# Fitting a minibinder to a strand and its neighbouring loops

The surface our binder covers has an exposed beta strand, a helix beside it and a stretch of loops mixing aromatic and charged side chains. It belongs to the gamma subunit of 2-oxoacid:ferredoxin oxidoreductase from Synergistales.

Here is the target: MRYEVIFAGIGGQGVILAGTLLGEAAVRCGLKATQTQAYGVSARGGFTKTDLIVSDEEILYPYSLNPNLIIALAEEAFMRYIDVNGDACKVIYDSGLIDVKSIGFSLDKRFVGVPITNIAVELGSPRSVNILSLGIAASFIKDISFDALRETLSETFSANALEKNIEALSKGIELGRSML

And here is our 64-residue starting binder: SDKNFKIFDAEEFFEYVKELKDKKKVKELIDSIEKANLKYLSEDDKQQIEIFRKNKDVLLEKVK

Co-folded model of the target and the binder:
Amino acid sequence: MRYEVIFAGIGGQGVILAGTLLGEAAVRCGLKATQTQAYGVSARGGFTKTDLIVSDEEILYPYSLNPNLIIALAEEAFMRYIDVNGDACKVIYDSGLIDVKSIGFSLDKRFVGVPITNIAVELGSPRSVNILSLGIAASFIKDISFDALRETLSETFSANALEKNIEALSKGIELGRSML
Amino acid sequence: SDKNFKIFDAEEFFEYVKELKDKKKVKELIDSIEKANLKYLSEDDKQQIEIFRKNKDVLLEKVK
């Protein structure tokens, strides 16, 4: 098996952490993982993304050349992937923050709007957008268990934050399963 | 753990590739980069690929 995910957004959205947690959970399940990190350094270059590849075989090149999934959490990130040509690539975007109508672009079925930020706010955890996104991504990777994801969160978050992040993770998995 | 999960920025990945001793792995990596479809890459990612492309001959010379 091999699965390639891009988490993309802007600084402060925790996209790097989402990738790291997915990779750590994959390793708990006996898989191999690689992660790359690209940082935005200014308001104009505030773009941030991480490439996460999971496989049961050795991963030689850690940048995603043929992503199965892209999660775009900001308009700047979304606009970088609007012209994807791969039939196998799904693009999930935060429809609560990204108004595709105002962009004037007609999206095909590879693009799926999910109001990720709105859902995180409704859960009482607006800072858990990245963990909700992690749950969505993990739902497409059958070899990664919920228990591995939960254990990974428990090592990362304090007791004060853990319960809300587990709730966001569970909601993300539910949302991703509804897309299958 | 570290064997099964590798994390890179562009500079760390370039240094990792420089330390590879397996000529077959280095050749496979360079072939993948040469054949890469760049449509999914950001401008920053494309710059990282160009760093590798500029250094590929040096990397091949170091592998026995």
């Amino acid at each position: 098996m091999r699965y390639e995910v891009i988490f993309a957004g802007i600084g402060g959205q925790g996209v790097i952490l989402a990738g790291t947690l997915l990779g750590e959970a994959a390793v708990r399940c006996g898989l191999k993982a690689t992660q790359t990190q690209a940082y935005g350094v200014s308001a104009r270059g505030g773009f941030t993304k991480t490439d996460l590849i999971v496989s049961d075989e050795e991963i030689l090149y850690p940048y995603s050349l043929n992503p199965n999934l892209i999660i775009a959490l900001a308009e700047e990130a979304f606009m970088r992937y609007i012209d994807v040509n791969g039939d196998a690539c799904k693009v999930i975007y935060d429809s609560g923050l990204i108004d595709v109508k105002s962009i004037g672009f007609s999206l095909d079925k590879r693009f799926v709007g999910v109001p990720i930020t709105n859902i995180a706010v409704e859960l009482g955890s607006p800072r858990s957008v990245n963990i909700l996104s992690l749950g969505i991504a993990a739902s497409f990777i059958k070899d990664i268990s919920f228990d591995a994801l939960r254990e990974t969160l428990s090592e990362t978050f304090s007791a004060n934050a853990l319960e809300k992040n587990i709730e966001a993770l569970s909601k993300g998995i539910e949302l991703g399963r509804s897309m299958l | 753990s570290d064997k099964n999960f590798k994390i890179f920025d562009a500079e760390e990945f370039f240094e990792y590739v420089k330390e590879l001793k397996d000529k077959k792995k280095v050749k496979e990596l360079i072939d993948s980069i040469e054949k890469a479809n760049l449509k999914y890459l950001s401008e920053d990612d494309k710059q990282q690929i160009e760093i590798f492309r500029k250094n590929k001959d040096v990397l091949l010379e170091k592998v026995k």

Every structure here is predicted, and every binding outcome is computed from those predictions rather than measured. Each variant is built on the baseline, the best binder so far, and compared with it.

## The binder's loop and the approach to its strand

We begin with K25->L, Y40->D and L41->A together, and the binder is predicted to underperform the baseline by far. Binder K25 forms a salt bridge with target E58, while loop residues Y40 and L41 rest against target V84 and L65, respectively. The variant has no reliable pose. Losing that charge pair and that bulk could both matter, but we cannot separate the changes.

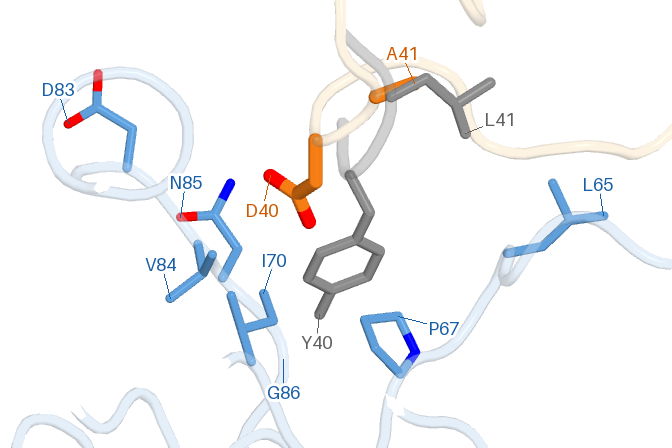
Y40->D and L41->A laid onto the baseline pose near target L65 and V84, with old side chains gray, new ones orange and target residues blue. Dashes in these pictures mark polar contacts in a single prediction; the description keeps to bonds found in a majority of the models.

The N4->I form is modelled to grip the target far less tightly. Binder N4, just before the strand, touches target V27 and makes a backbone hydrogen bond with target A33. Branched isoleucine may suit the local backbone poorly, though without a trustworthy pose this is a guess.

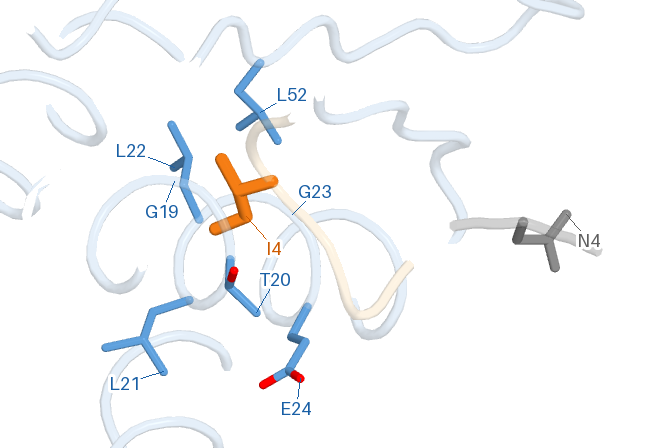
N4->I laid onto the baseline pose near target T20, G23 and E24.

For binding, S32->A is predicted to be beneficial, so we carry it forward. In the binder's second helix, serine only grazes target L65, and alanine makes no lasting contact. The contacts do not explain the gain; perhaps alanine steadies the helix.

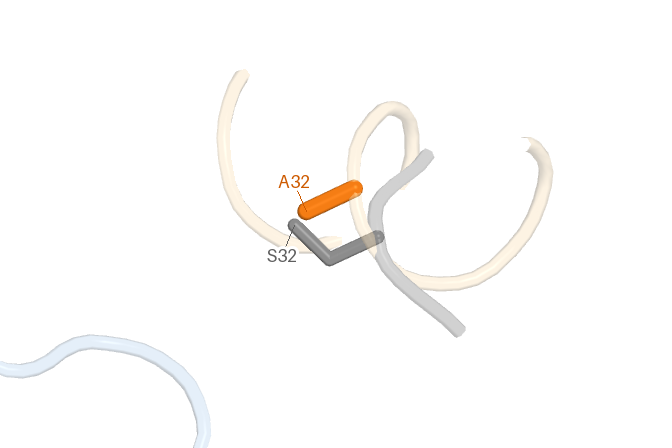
S32->A, with no target residue close enough to draw.

As for Y40->R, computed binding is about the same, and we keep tyrosine. Its packing against target V84, N85 and G86 gives way to a hydrogen bond with target N66, apparently an even trade.

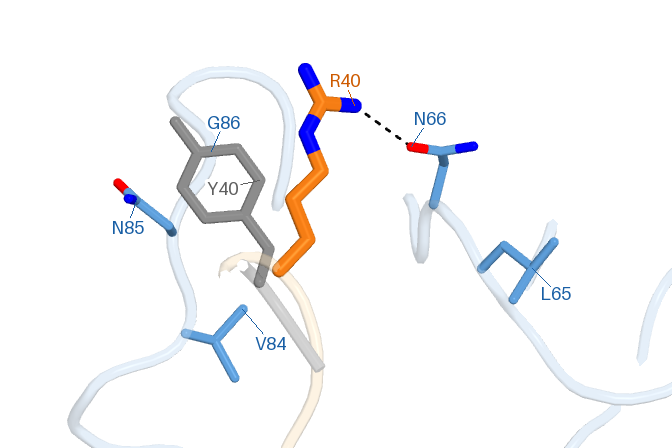
Y40->R beside target N66, V84, N85 and G86.

The binder with N4->Y is expected to bind far less avidly than the baseline. Where asparagine meets target V27 and A33, we now have no dependable placement. A large ring may be hard to accommodate at the approach to the strand.

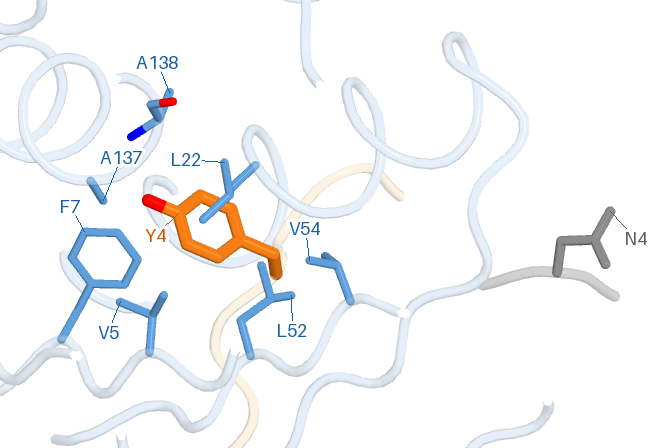
N4->Y laid onto the baseline pose near target F7, L22 and L52.

## The binder's helices and loops

With F13->A, predicted affinity drops steeply. Binder F13 reaches from the first helix onto target Y61 and P62. Alanine touches target P62 and Y63 instead, and the salt bridge from binder D44 to target R80 disappears. A methyl group probably cannot replace a ring's broad contact with tyrosine and proline.

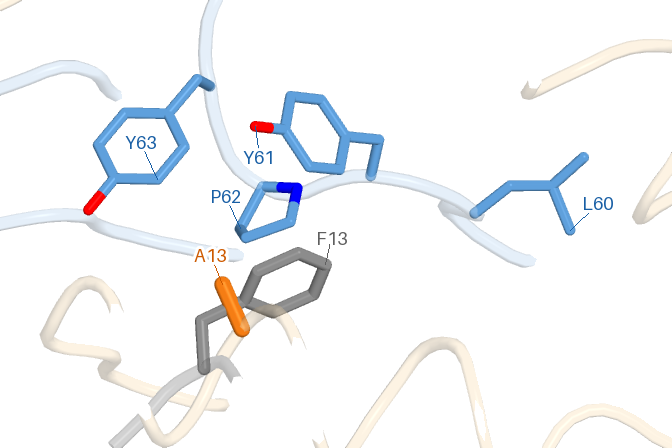
F13->A beside target Y61, P62 and Y63.

Assess N4->Y, Y40->R and D45->E together, and the modelled binder falls far short of the baseline. Binder D45 pairs with target K49, but the variant cannot be placed confidently enough to say what glutamate does. N4->Y alone brings a similarly large loss and may be sufficient to explain this one.

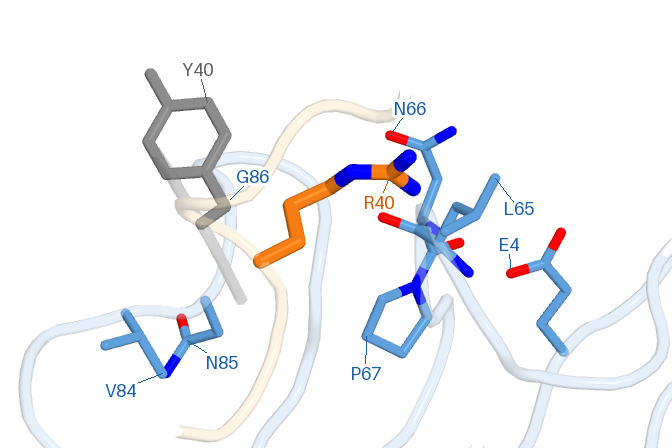
Y40->R from the combined variant, laid onto the baseline pose near target N66 and V84.

The F13->Y form is predicted to hold the target less tightly. Tyrosine keeps the contacts with target Y61 and P62 and adds a hydrogen bond to the backbone of target L60. Elsewhere, binder D44 loses target R80, and binder Q48 loses target Y63. Accommodating the hydroxyl may cost more than its new bond returns.

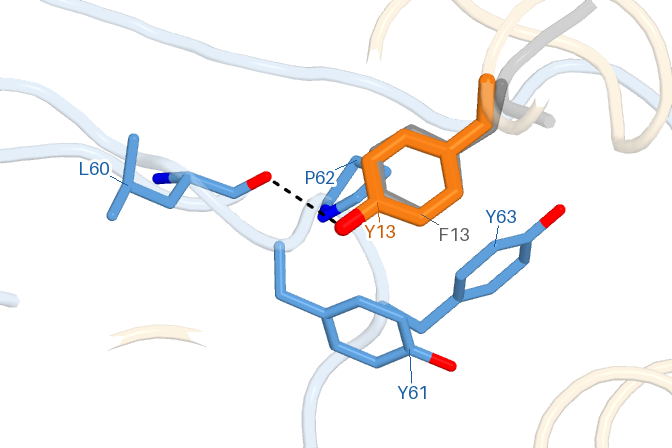
F13->Y beside target L60, Y61 and P62.

## Around the paired strands

For predicted binding, combining F5->L, K6->L and D44->E is very harmful. Binder F5 nestles between the target's helix and strands, against T20, G23, V27, Q35 and L52, among others. Binder K6 pairs its backbone with target A33 and Q35, and binder D44 bridges to target R80. No convincing pose emerges. Leucine may underfill the phenylalanine's site, but that change is never isolated.

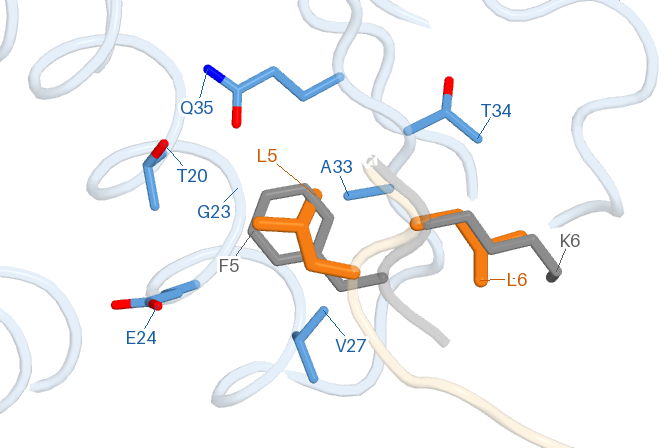
F5->L and K6->L near target G23, V27, A33 and Q35.

When it comes to N4->S, F5->Y and Y40->K, computed binding suffers. Serine preserves asparagine's contacts, and lysine swaps loop packing for a hydrogen bond to target N66. The new tyrosine hydrogen-bonds to target Q35 but lacks phenylalanine's contacts with target T20, T34 and L52. That suggests a poorer fit, although any of the changes could contribute.

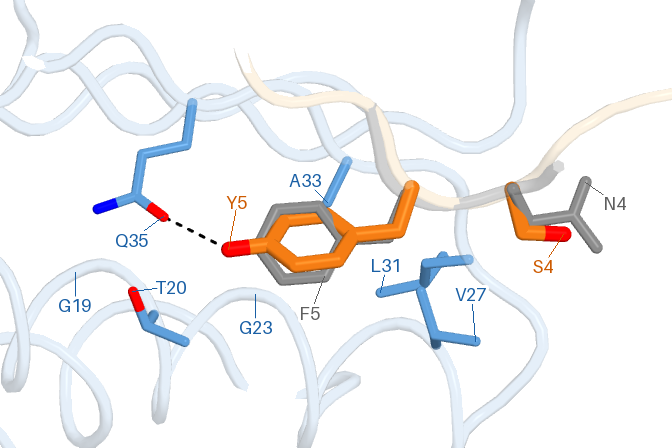
F5->Y and N4->S near target T20, V27, A33 and Q35.

With I7->L, the binder is expected to bind far less avidly. Binder I7 lies against target Q35, and the leucine variant has no reliable pose. Both side chains are the same size, so isoleucine's beta branching, which favors strands, may be what counts.

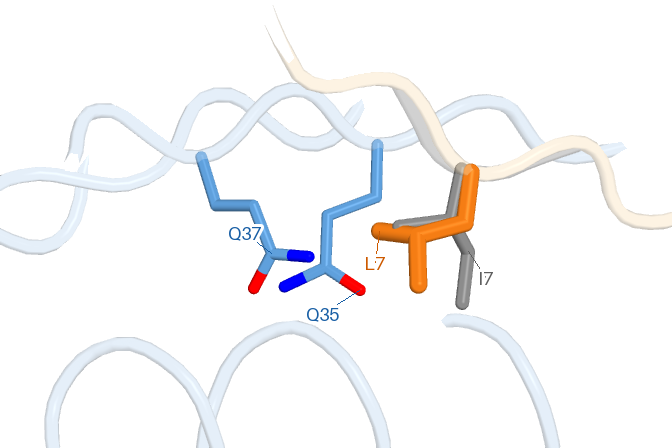
I7->L beside target Q35 and Q37.

In the case of N4->F, modelled affinity decreases. The pose shifts, and the new ring takes over the site that held binder F5, which now makes backbone bonds with target A33 and Q35. The strand has in effect slipped by one residue, suggesting that adjacent phenylalanines compete for one site.

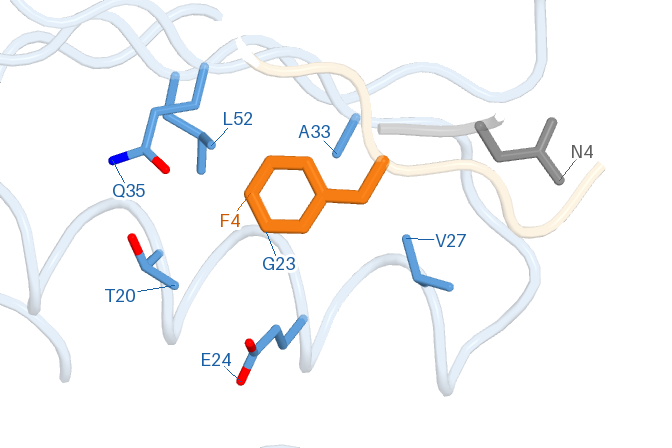
N4->F near target G23, V27 and L52, with the old binder laid onto the new pose.

Assess E28->K, and the binder is predicted to perform much like the baseline, so glutamate stays. Over in the second helix, it only brushes target L60. Lysine settles against that leucine, but binder I49 loses target Y61, and the effects may cancel.

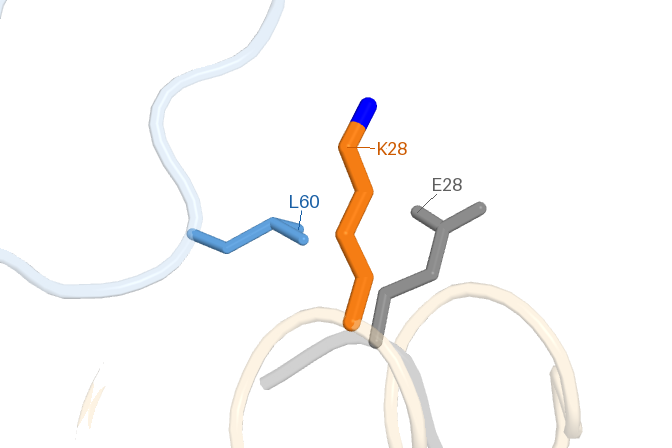
E28->K beside target L60.

The K6->Y form has a weaker computed grip. Its backbone bonds to target A33 and Q35 survive, so the local contacts do not explain the loss. Farther away, the contacts of binder Y40 rearrange and binder D44 loses target R80, which may contribute.

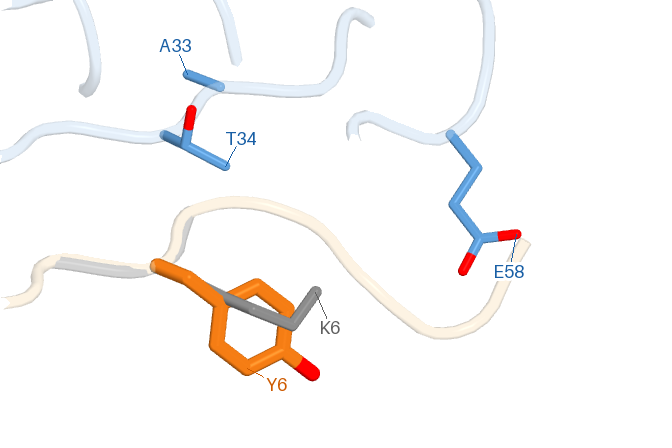
K6->Y near target A33, T34 and E58.

## Along the target's tyrosine loop

Together, I33->A, L41->M and D45->E are predicted to benefit binding, and they enter the baseline. Alanine only skims target Y61, where isoleucine packed, and binder A32 now meets that ring. Methionine lies against target Y63 rather than L65, with a backbone hydrogen bond to target R80. Glutamate keeps the salt bridge to target K49 and also reaches target A38 and Y63. Binder K39 gains a salt bridge with target D83. A smaller helix residue and longer flexible side chains may let this face reseat, but no single change can take the credit.

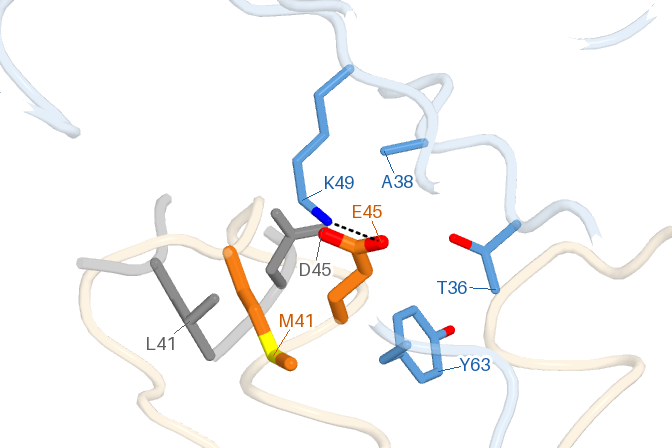
D45->E and L41->M near target A38, K49 and Y63, with the old binder laid onto the new pose.

As for L29->I, modelled binding improves, and we keep the change. In the binder's second helix, leucine touches target L60 and Y61, whereas isoleucine touches only L60. The contacts offer no clear reason for the gain.

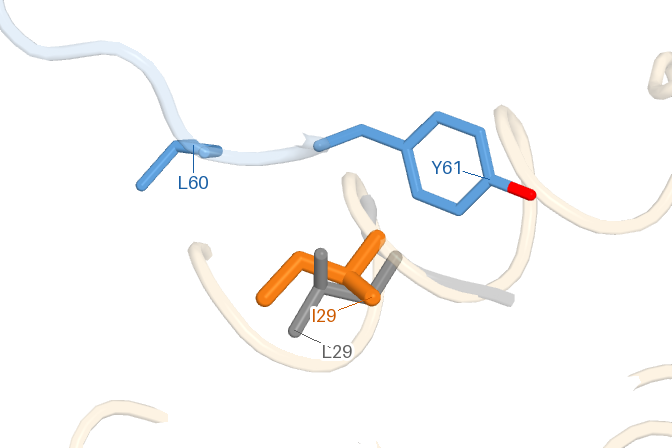
L29->I beside target L60 and Y61.

## The whole interface

Our best design carries L29->I, S32->A, I33->A, L41->M and D45->E. It has a confidently modelled interface and is predicted to bind far better than the start.

Its sequence is: SDKNFKIFDAEEFFEYVKELKDKKKVKEIIDAAEKANLKYMSEDEKQQIEIFRKNKDVLLEKVK

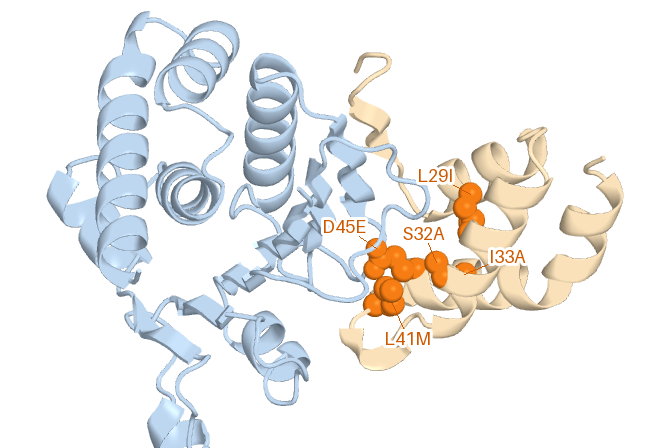
The final complex, with the target pale blue, the binder pale orange and side chains that differ from the start as orange spheres.

So what does this target want? The predictions favor a binder whose backbone at positions 4, 6 and 8 pairs with target A33, Q35 and Q37. Along that stretch, they favor asparagine at 4, phenylalanine at 5 between the target's helix and strands, lysine over tyrosine at 6, and beta-branched isoleucine at 7.

Against the target's loop from L60 to Y63, they favor phenylalanine at binder position 13, isoleucine at 29 and alanine at 32. Small A33 and flexible M41 and E45 are supported as a set. Binder K25, K39 and E45 supply opposite charges to target E58, D83 and K49, while binder positions 28 and 40 tolerate lysine and arginine, respectively.

The predictions argue against isoleucine or an aromatic ring at binder position 4, and against removing the ring at 13. Even conservative changes, such as leucine at 7 or tyrosine at 13, weaken predicted binding.